The target was a metal-binding protein from Geminocystaceae.

Target sequence: MKKEKLFICKSCQISVNQEILEGKSGGYYLHQNLIKNAENSSIEIVKSGCLWTCNQPCAVSFLASNKYTYHFVNIPPLDEKYHQALLEFGELYADSENGYILPAKVPEILQEKLLVRIPAVDTYK

Starting minibinder sequence: QSGLELMQLILRRLERMGDDAINATHSAINLARNRAAGDEAQARLIFEAQYPVMVVLDGADDDDPRDRRRAKRKLLRILRKYIAKLEALEAAQN

This is the structural model for those sequences.
Amino acid sequence: MKKEKLFICKSCQISVNQEILEGKSGGYYLHQNLIKNAENSSIEIVKSGCLWTCNQPCAVSFLASNKYTYHFVNIPPLDEKYHQALLEFGELYADSENGYILPAKVPEILQEKLLVRIPAVDTYK
Amino acid sequence: QSGLELMQLILRRLERMGDDAINATHSAINLARNRAAGDEAQARLIFEAQYPVMVVLDGADDDDPRDRRRAKRKLLRILRKYIAKLEALEAAQN
Repeated sequence: MKKEKLFICKSCQISVNQEILEGKSGGYYLHQNLIKNAENSSIEIVKSGCLWTCNQPCAVSFLASNKYTYHFVNIPPLDEKYHQALLEFGELYADSENGYILPAKVPEILQEKLLVRIPAVDTYK
Repeated sequence: QSGLELMQLILRRLERMGDDAINATHSAINLARNRAAGDEAQARLIFEAQYPVMVVLDGADDDDPRDRRRAKRKLLRILRKYIAKLEALEAAQN
């Protein structure tokens, strides 16, 4: 049972300037590209309804019980470097007991894409 | 372009495209609402459309063509309803 999930906003545009490509959303392509490269991933990659940061497409969230939640935005859905970076962060996230990841450990191209980090419920005992 | 015109464009696009395009609808409506922010009454009506649109999309299995077609019909109905409300609002303002 994979505890950690990466939610991909299925509603997101390709970019701020391009709503769809060949009839599909940016979230469609991002999800397809991630699952294509995720055969050995420690996290479950799941389509989500809108994550409400539509001005900053594409949006994704890492979430698990009792771990910090990380919401990244402005992810180019067709850029392989970001697919690789998200899967790399996912391995760090899965290996982290409480989901805390030092800022410097976040893959470089994702560091400026982090919009919010939400503490786990257990951090407020 | 007004929030009404943006919503009309979303409807026309959805009507012409296959059911694969349904997932972009909520994001497009949210952006239309943001562009309509200078007209509070329009922005409020567009916001009201977002919740039933989210419910339709959250309930649809994108990998099932029957669910996609059903969702598309529901989205078209919602868009037509709220475009009619936006048209009535615009007429009352003039």

All structures and changes in binding described here were computed, not measured.

## Step 1: Ser27 and Arg33

The first step changed binder Ser27 to Trp and Arg33 to Tyr, both in helix 2. Ser27 lay against target Ser11 and Cys54, its backbone hydrogen-bonded to Ser11, while Arg33 only grazed target Trp52.

The variant scored below the starting design, which remained the parent. It could not be placed reliably on the target. Tryptophan was probably too bulky for so close an approach, although neither swap was tested alone.

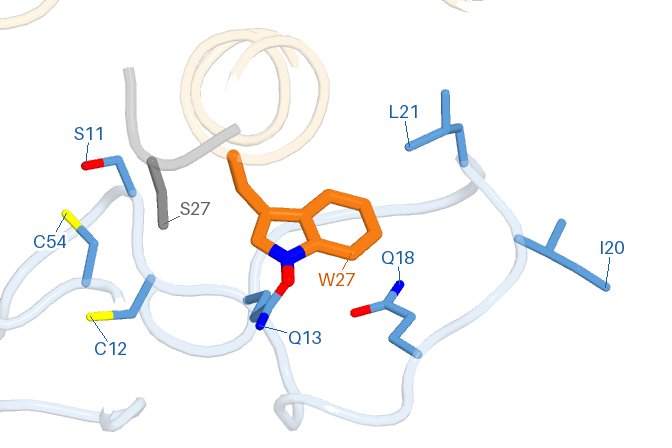
Binder Ser27 to Trp near target Ser11, Gln13 and Cys54, with the old side chain gray, the new one orange and target residues blue. Each close-up shows one of several predicted models, with close polar atoms joined by dashes; a bond that most other predictions lack is treated as absent in the text.

## Step 2: Thr25 and Leu57

The binder swaps were Thr25 to Val in helix 2 and Leu57 to Val in helix 3. Thr25 brushed target Ser11, and the Leu57 backbone hydrogen-bonded to target Lys10.

Together they were predicted to improve binding, and this design became the parent. The binder shifted, with Val25 meeting target Leu21 and Val57 keeping the backbone bond. Binder Leu6 and Ile10 replaced Met17 against target Ile20, and binder Arg13 traded its salt bridge with target Glu19 for a hydrogen bond to the Ile20 backbone. Binder Asn23 lost its bond to target Ser11. Better burial of the target's nonpolar Ile20 and Leu21 may have outweighed the losses.

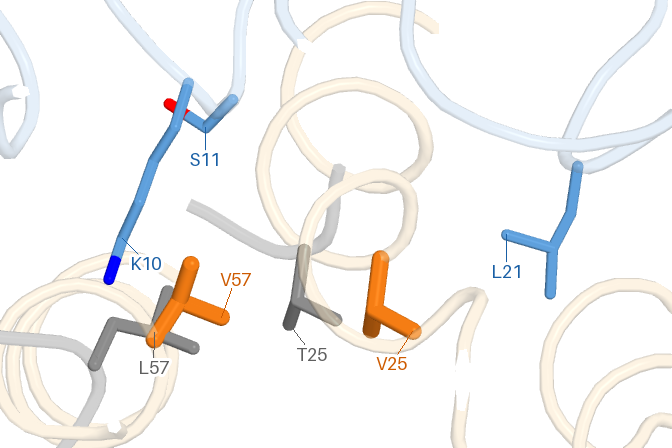
Binder Thr25 to Val and Leu57 to Val, with target Lys10, Ser11 and Leu21.

## Step 3: Asp20 and Ala28

Binder helix 2 received Asp20 to Gln and Ala28 to Val. Asp20 had formed a salt bridge with target Lys24, and Ala28 had rested on target Leu21.

This design was expected to be a much weaker binder than the parent, and no dependable model of its complex emerged. Glutamine lacked the charge for a salt bridge, and valine may have crowded a space suited to a methyl group.

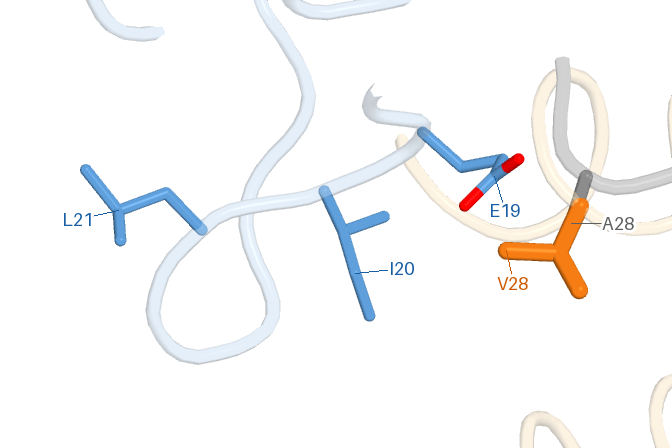
Binder Ala28 to Val beside target Glu19, Ile20 and Leu21.

## Step 4: Leu31 and Ala60

This step combined Leu31 to Thr in binder helix 2 with Ala60 to Asp in the loop after helix 3. Leu31 contacted target Gln13, Val16 and Ile20, while the Ala60 backbone hydrogen-bonded to target Lys10.

The pair was predicted to impair binding severely, and the binder's position became uncertain. A short, polar threonine probably covered the nonpolar patch poorly, though aspartate could also have disturbed the loop.

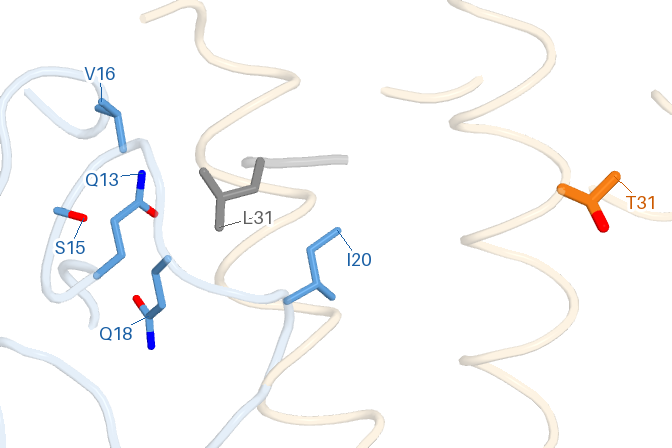
Binder Leu31 to Thr, laid onto the parent's pose near target Gln13, Val16 and Ile20.

## Step 5: Leu31 and Met54

Next came binder Leu31 to Pro and Met54 to Gln. Leu31 lay against target Gln13, Val16 and Ile20, and Met54, in helix 3, against target Cys50 and Trp52.

The result scored far below the parent. Pro31 made no lasting contact, and Gln54 retained only Trp52. Binder Asn30 and Asn34 lost their hydrogen bonds to target Asn55, and binder Met17 left target Gly23. Proline, which lacks a backbone amide hydrogen, may have distorted helix 2, while glutamine put a polar group against a nonpolar surface.

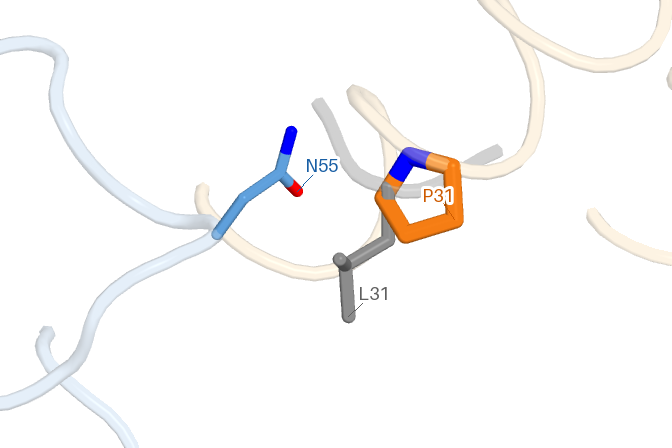
Binder Leu31 to Pro with target Asn55, the parent laid onto the variant's pose.

## Step 6: Asp58 and Asp63

Two binder charges were removed by Asp58 to Gln and Asp63 to Gln. Asp58, in helix 3, touched target Gly49 and hydrogen-bonded to the backbone of target Cys50. Asp63, in the following loop, formed a salt bridge with target Lys47.

A large impairment of binding was predicted, with no trustworthy placement of the binder. The longer, neutral glutamines may have fitted the backbone bond poorly and weakened the attraction to the target's lysines.

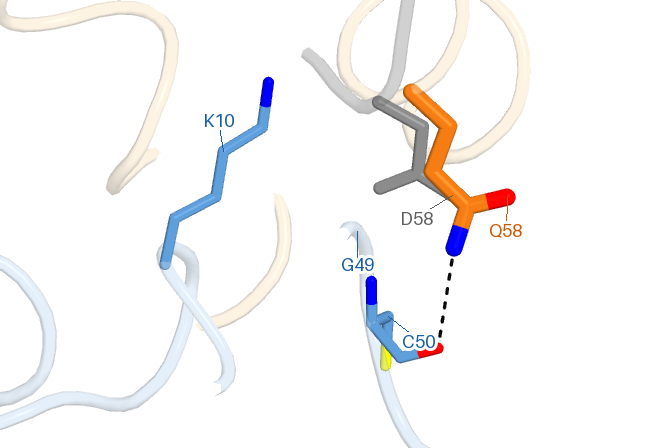
Binder Asp58 to Gln near target Lys10, Gly49 and Cys50.

## Step 7: Ala28 and Asn30

The swaps were Ala28 to Lys and Asn30 to Leu, both in binder helix 2. Ala28 sat against target Leu21, and Asn30 hydrogen-bonded to target Asn55.

The variant scored far below the parent, and its contacts could not be assigned with confidence. Leucine could not supply the side-chain hydrogen bond, and lysine, like valine earlier, may have been too large for position 28.

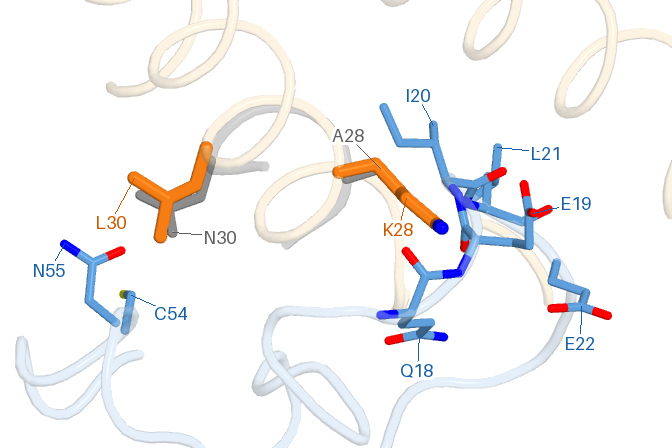
Binder Ala28 to Lys and Asn30 to Leu, laid onto the parent's pose near target Leu21, Cys54 and Asn55.

## Step 8: Ala21 and Ser27

In the same binder helix, Ala21 to Glu was paired with Ser27 to Gly. Ala21 skimmed target Leu21 and Gly23. Ser27 touched target Gln13 and hydrogen-bonded to the backbone of target Ser11.

This design was expected to be a stronger binder and became the parent for the following steps. Glu21 formed a salt bridge with target Lys24, and Gly27 bonded to Ser11 backbone to backbone. Binder Ile10 reached target Leu21, and binder Asp62 paired with target Lys10, while binder Met17 and Asp63 lost target Gly23 and Lys47, respectively. The added charge, a closer fit allowed by glycine, or both may have helped.

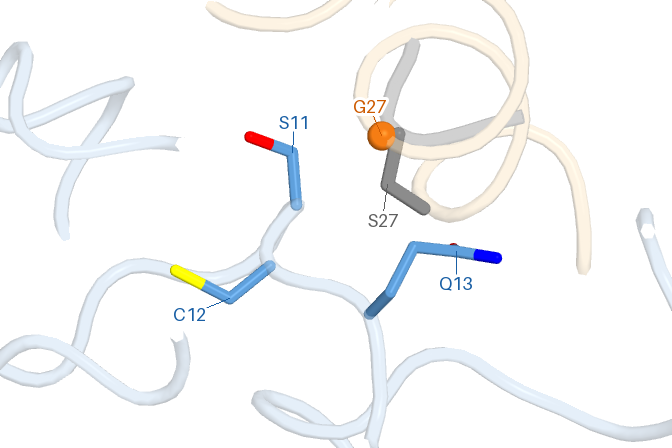
Binder Ser27 to Gly beside target Ser11, Cys12 and Gln13.

## Step 9: Leu31 and Ala41

Binder Leu31 to Val was combined with Ala41 to Arg. Leu31 now covered target Val16 and Ile20, whereas Ala41, in helix 3, had no regular partner on the target.

The swaps were predicted to impair binding greatly. The binder shifted, leaving Val31 only faintly in touch with target Gln13 and Glu19. Binder Ile10, Arg13 and Ala28 all lost target Leu21, with Arg13 moving to target Glu19 and Ile20. Valine was probably too short to fill leucine's place.

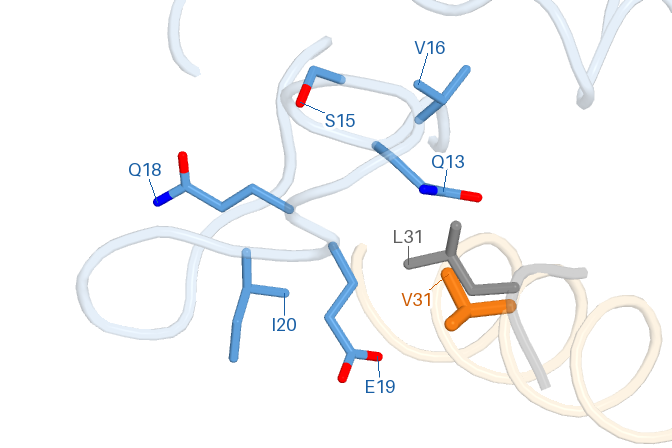
Binder Leu31 to Val with target Gln13, Val16, Glu19 and Ile20.

## Step 10: Leu31 and Glu40

Binder Leu31 to Val recurred, this time with Glu40 to Arg in helix 3. Leu31 lay on target Val16 and Ile20, and Glu40 made no consistent target contact.

The design scored far below the parent and yielded no reliable complex. The shared valine was the likelier cause, although both variants also added an arginine.

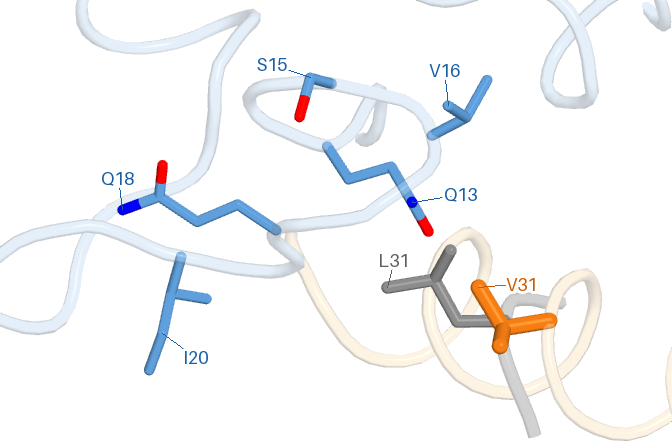
Binder Leu31 to Val near target Val16, Gln18 and Ile20.

## Step 11: Leu9 and Gln93

This step changed binder Leu9 to Arg in helix 1 and Gln93 to Glu in helix 4. Leu9 touched target Ile20, while Gln93 did not engage the target.

Predicted binding was essentially unchanged, and the parent was kept. Arg9 formed a salt bridge with target Glu19, and Glu93 found no partner. The new ion pair may have roughly repaid the lost nonpolar contact.

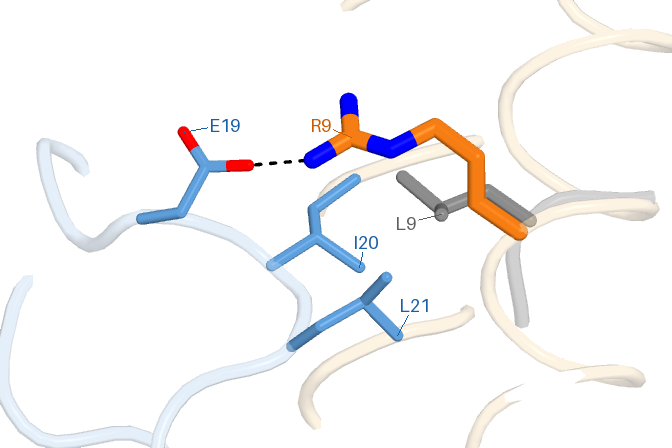
Binder Leu9 to Arg beside target Glu19, Ile20 and Leu21.

## Step 12: Lys85 and Leu89

Both swaps, Lys85 to Glu and Leu89 to Ile, fell in binder helix 4, where neither old residue had a persistent target contact.

The variant scored below the parent. The new residues did not engage the target either, so the contacts offered no explanation.

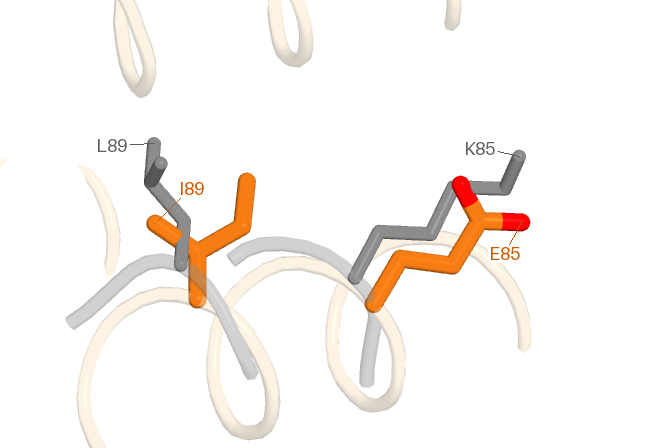
Binder Lys85 to Glu and Leu89 to Ile, with no target residue close enough to draw.

## Step 13: Leu31 and Pro52

Here binder Leu31 to Val accompanied Pro52 to Arg. Leu31 contacted target Val16 and Ile20, while Pro52, in helix 3, lay outside the interface.

A much weaker binder was expected. Val31 met target Glu19 instead, and Arg52 gained no stable contact. Binder Ala28 lost target Leu21, and binder Arg35 lost its hydrogen bond to the backbone of target Gln18. Shortening residue 31 seemed to loosen the fit along this target loop.

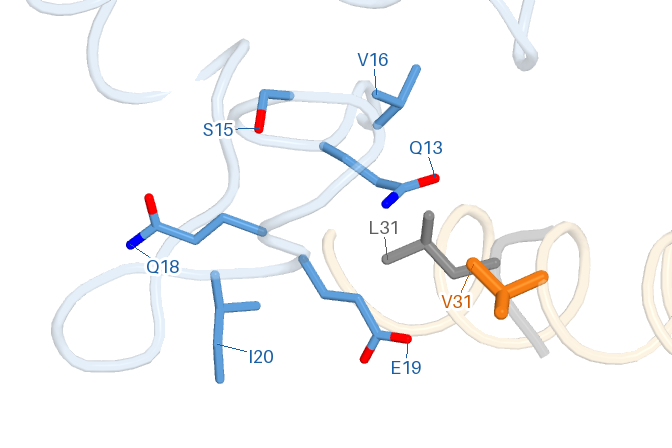
Binder Leu31 to Val with target Val16, Gln18, Glu19 and Ile20.

## Step 14: Asp19 and Ile29

Binder helix 2 received Asp19 to Glu and Ile29 to Val. Neither original residue was in steady contact with the target.

The design scored about level with the parent, which was retained. Both replacements stayed clear of the interface and preserved their chemical character, which probably explained the tolerance.

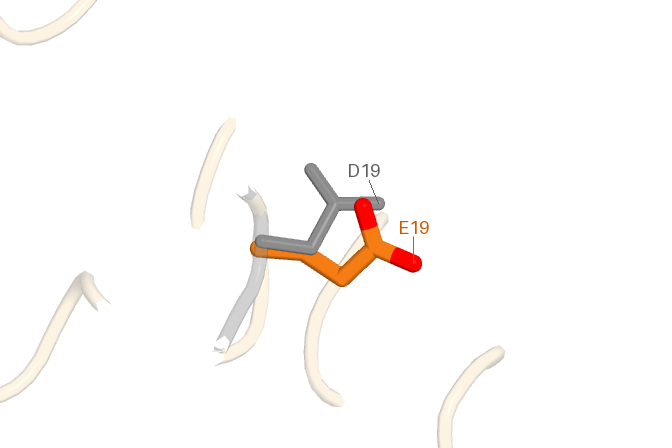
Binder Asp19 to Glu, with no target residue near enough to show.

## Step 15: Leu9 and Leu31

Binder Leu9 to Arg and Leu31 to Val were now combined. Both leucines touched target Ile20, and Leu31 also reached target Val16.

The combination was predicted to impair binding, though less severely than the other Val31 designs. Arg9 again paired with target Glu19, while Val31 kept Ile20 but lost Val16. Since Arg9 had appeared tolerable in step 11, valine was the likelier liability, and its retained Ile20 contact may have softened the loss.

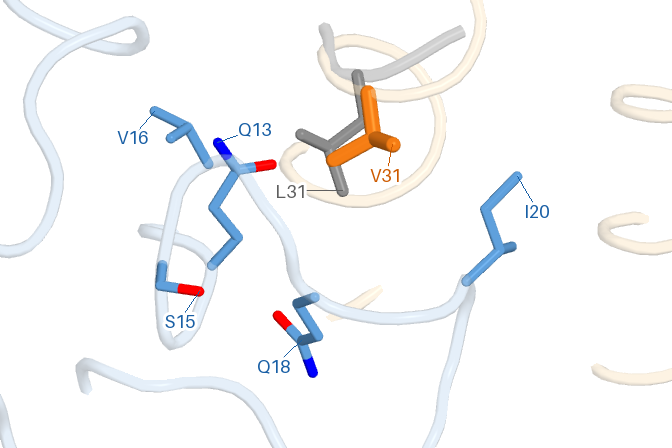
Binder Leu31 to Val near target Gln13, Val16 and Ile20.

## Step 16: Ala32 and Met54

The binder swaps were Ala32 to Val in helix 2 and Met54 to Phe in helix 3. Ala32 lightly brushed target Ile20, and Met54 lay against target Cys50 and Trp52.

The variant scored far below the parent, although both new residues kept those contacts. Binder His26 exchanged its hydrogen bond to target Ser11 for contact with Trp52, and binder Val57 and Asp58 lost target Lys10 and Gly49, respectively. New backbone bonds from binder Asn23 to target Ser11 and binder Ala24 to target Gln13 apparently did not compensate. The rigid ring may have displaced helix 3, but a contribution from Val32 could not be excluded.

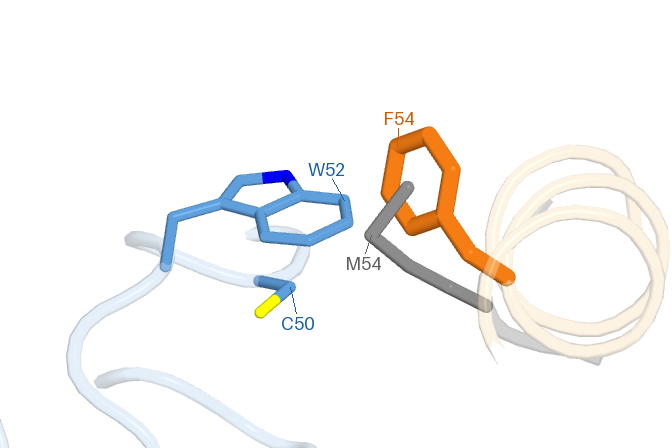
Binder Met54 to Phe beside target Cys50 and Trp52.

## The resulting design

The best design was the parent established in step 8, carrying Ala21 to Glu, Thr25 to Val, Ser27 to Gly and Leu57 to Val. Its interface was modelled with confidence, and it was expected to be a much stronger binder than the starting design.

Final sequence: QSGLELMQLILRRLERMGDDEINAVHGAINLARNRAAGDEAQARLIFEAQYPVMVVVDGADDDDPRDRRRAKRKLLRILRKYIAKLEALEAAQN

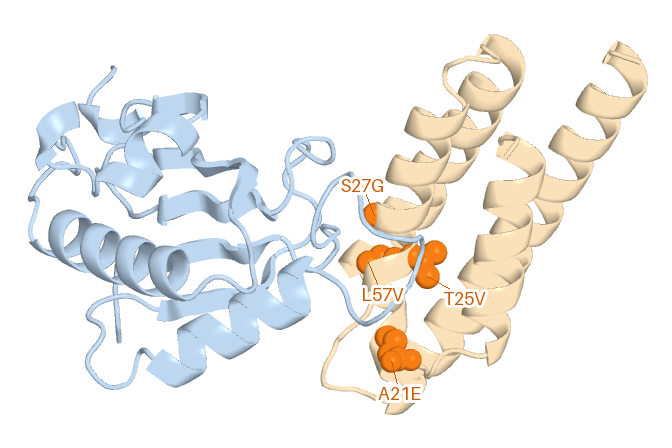
The whole final complex, with the target pale blue, the binder pale orange and side chains that differ from the start as orange spheres.

The predictions favored nonpolar cover for target Val16, Ile20 and Leu21, supplied by binder Leu9, Ile10, Met17, Ala28 and Leu31. Every design that replaced Leu31 scored below its parent, whereas position 9 appeared to accept arginine. Small residues seemed to suit binder positions 27 and 28, and flexible Met54 suited target Cys50 and Trp52. The binder's valines at 25 and 57 were favored as a pair, as were Glu21 and Gly27.

Around these contacts, the models favored acidic side chains facing the target's lysines: binder Asp20 and Glu21 at Lys24, and binder Asp62 at Lys10 and Lys47. Hydrogen bonds joined binder His26 to target Ser11, binder Asn30 and Asn34 to target Asn55, and binder Arg13, Arg35 and Asp58 to the target's backbone.

The predictions argued against shortening binder Leu31 or replacing it with proline, adding bulk at 27 or 28, putting glutamine or phenylalanine at 54, and giving up the polar contacts of Asp20, Asn30 or Asp58. Because all swaps came in pairs, these preferences remained inferences, with leucine at position 31 the best supported.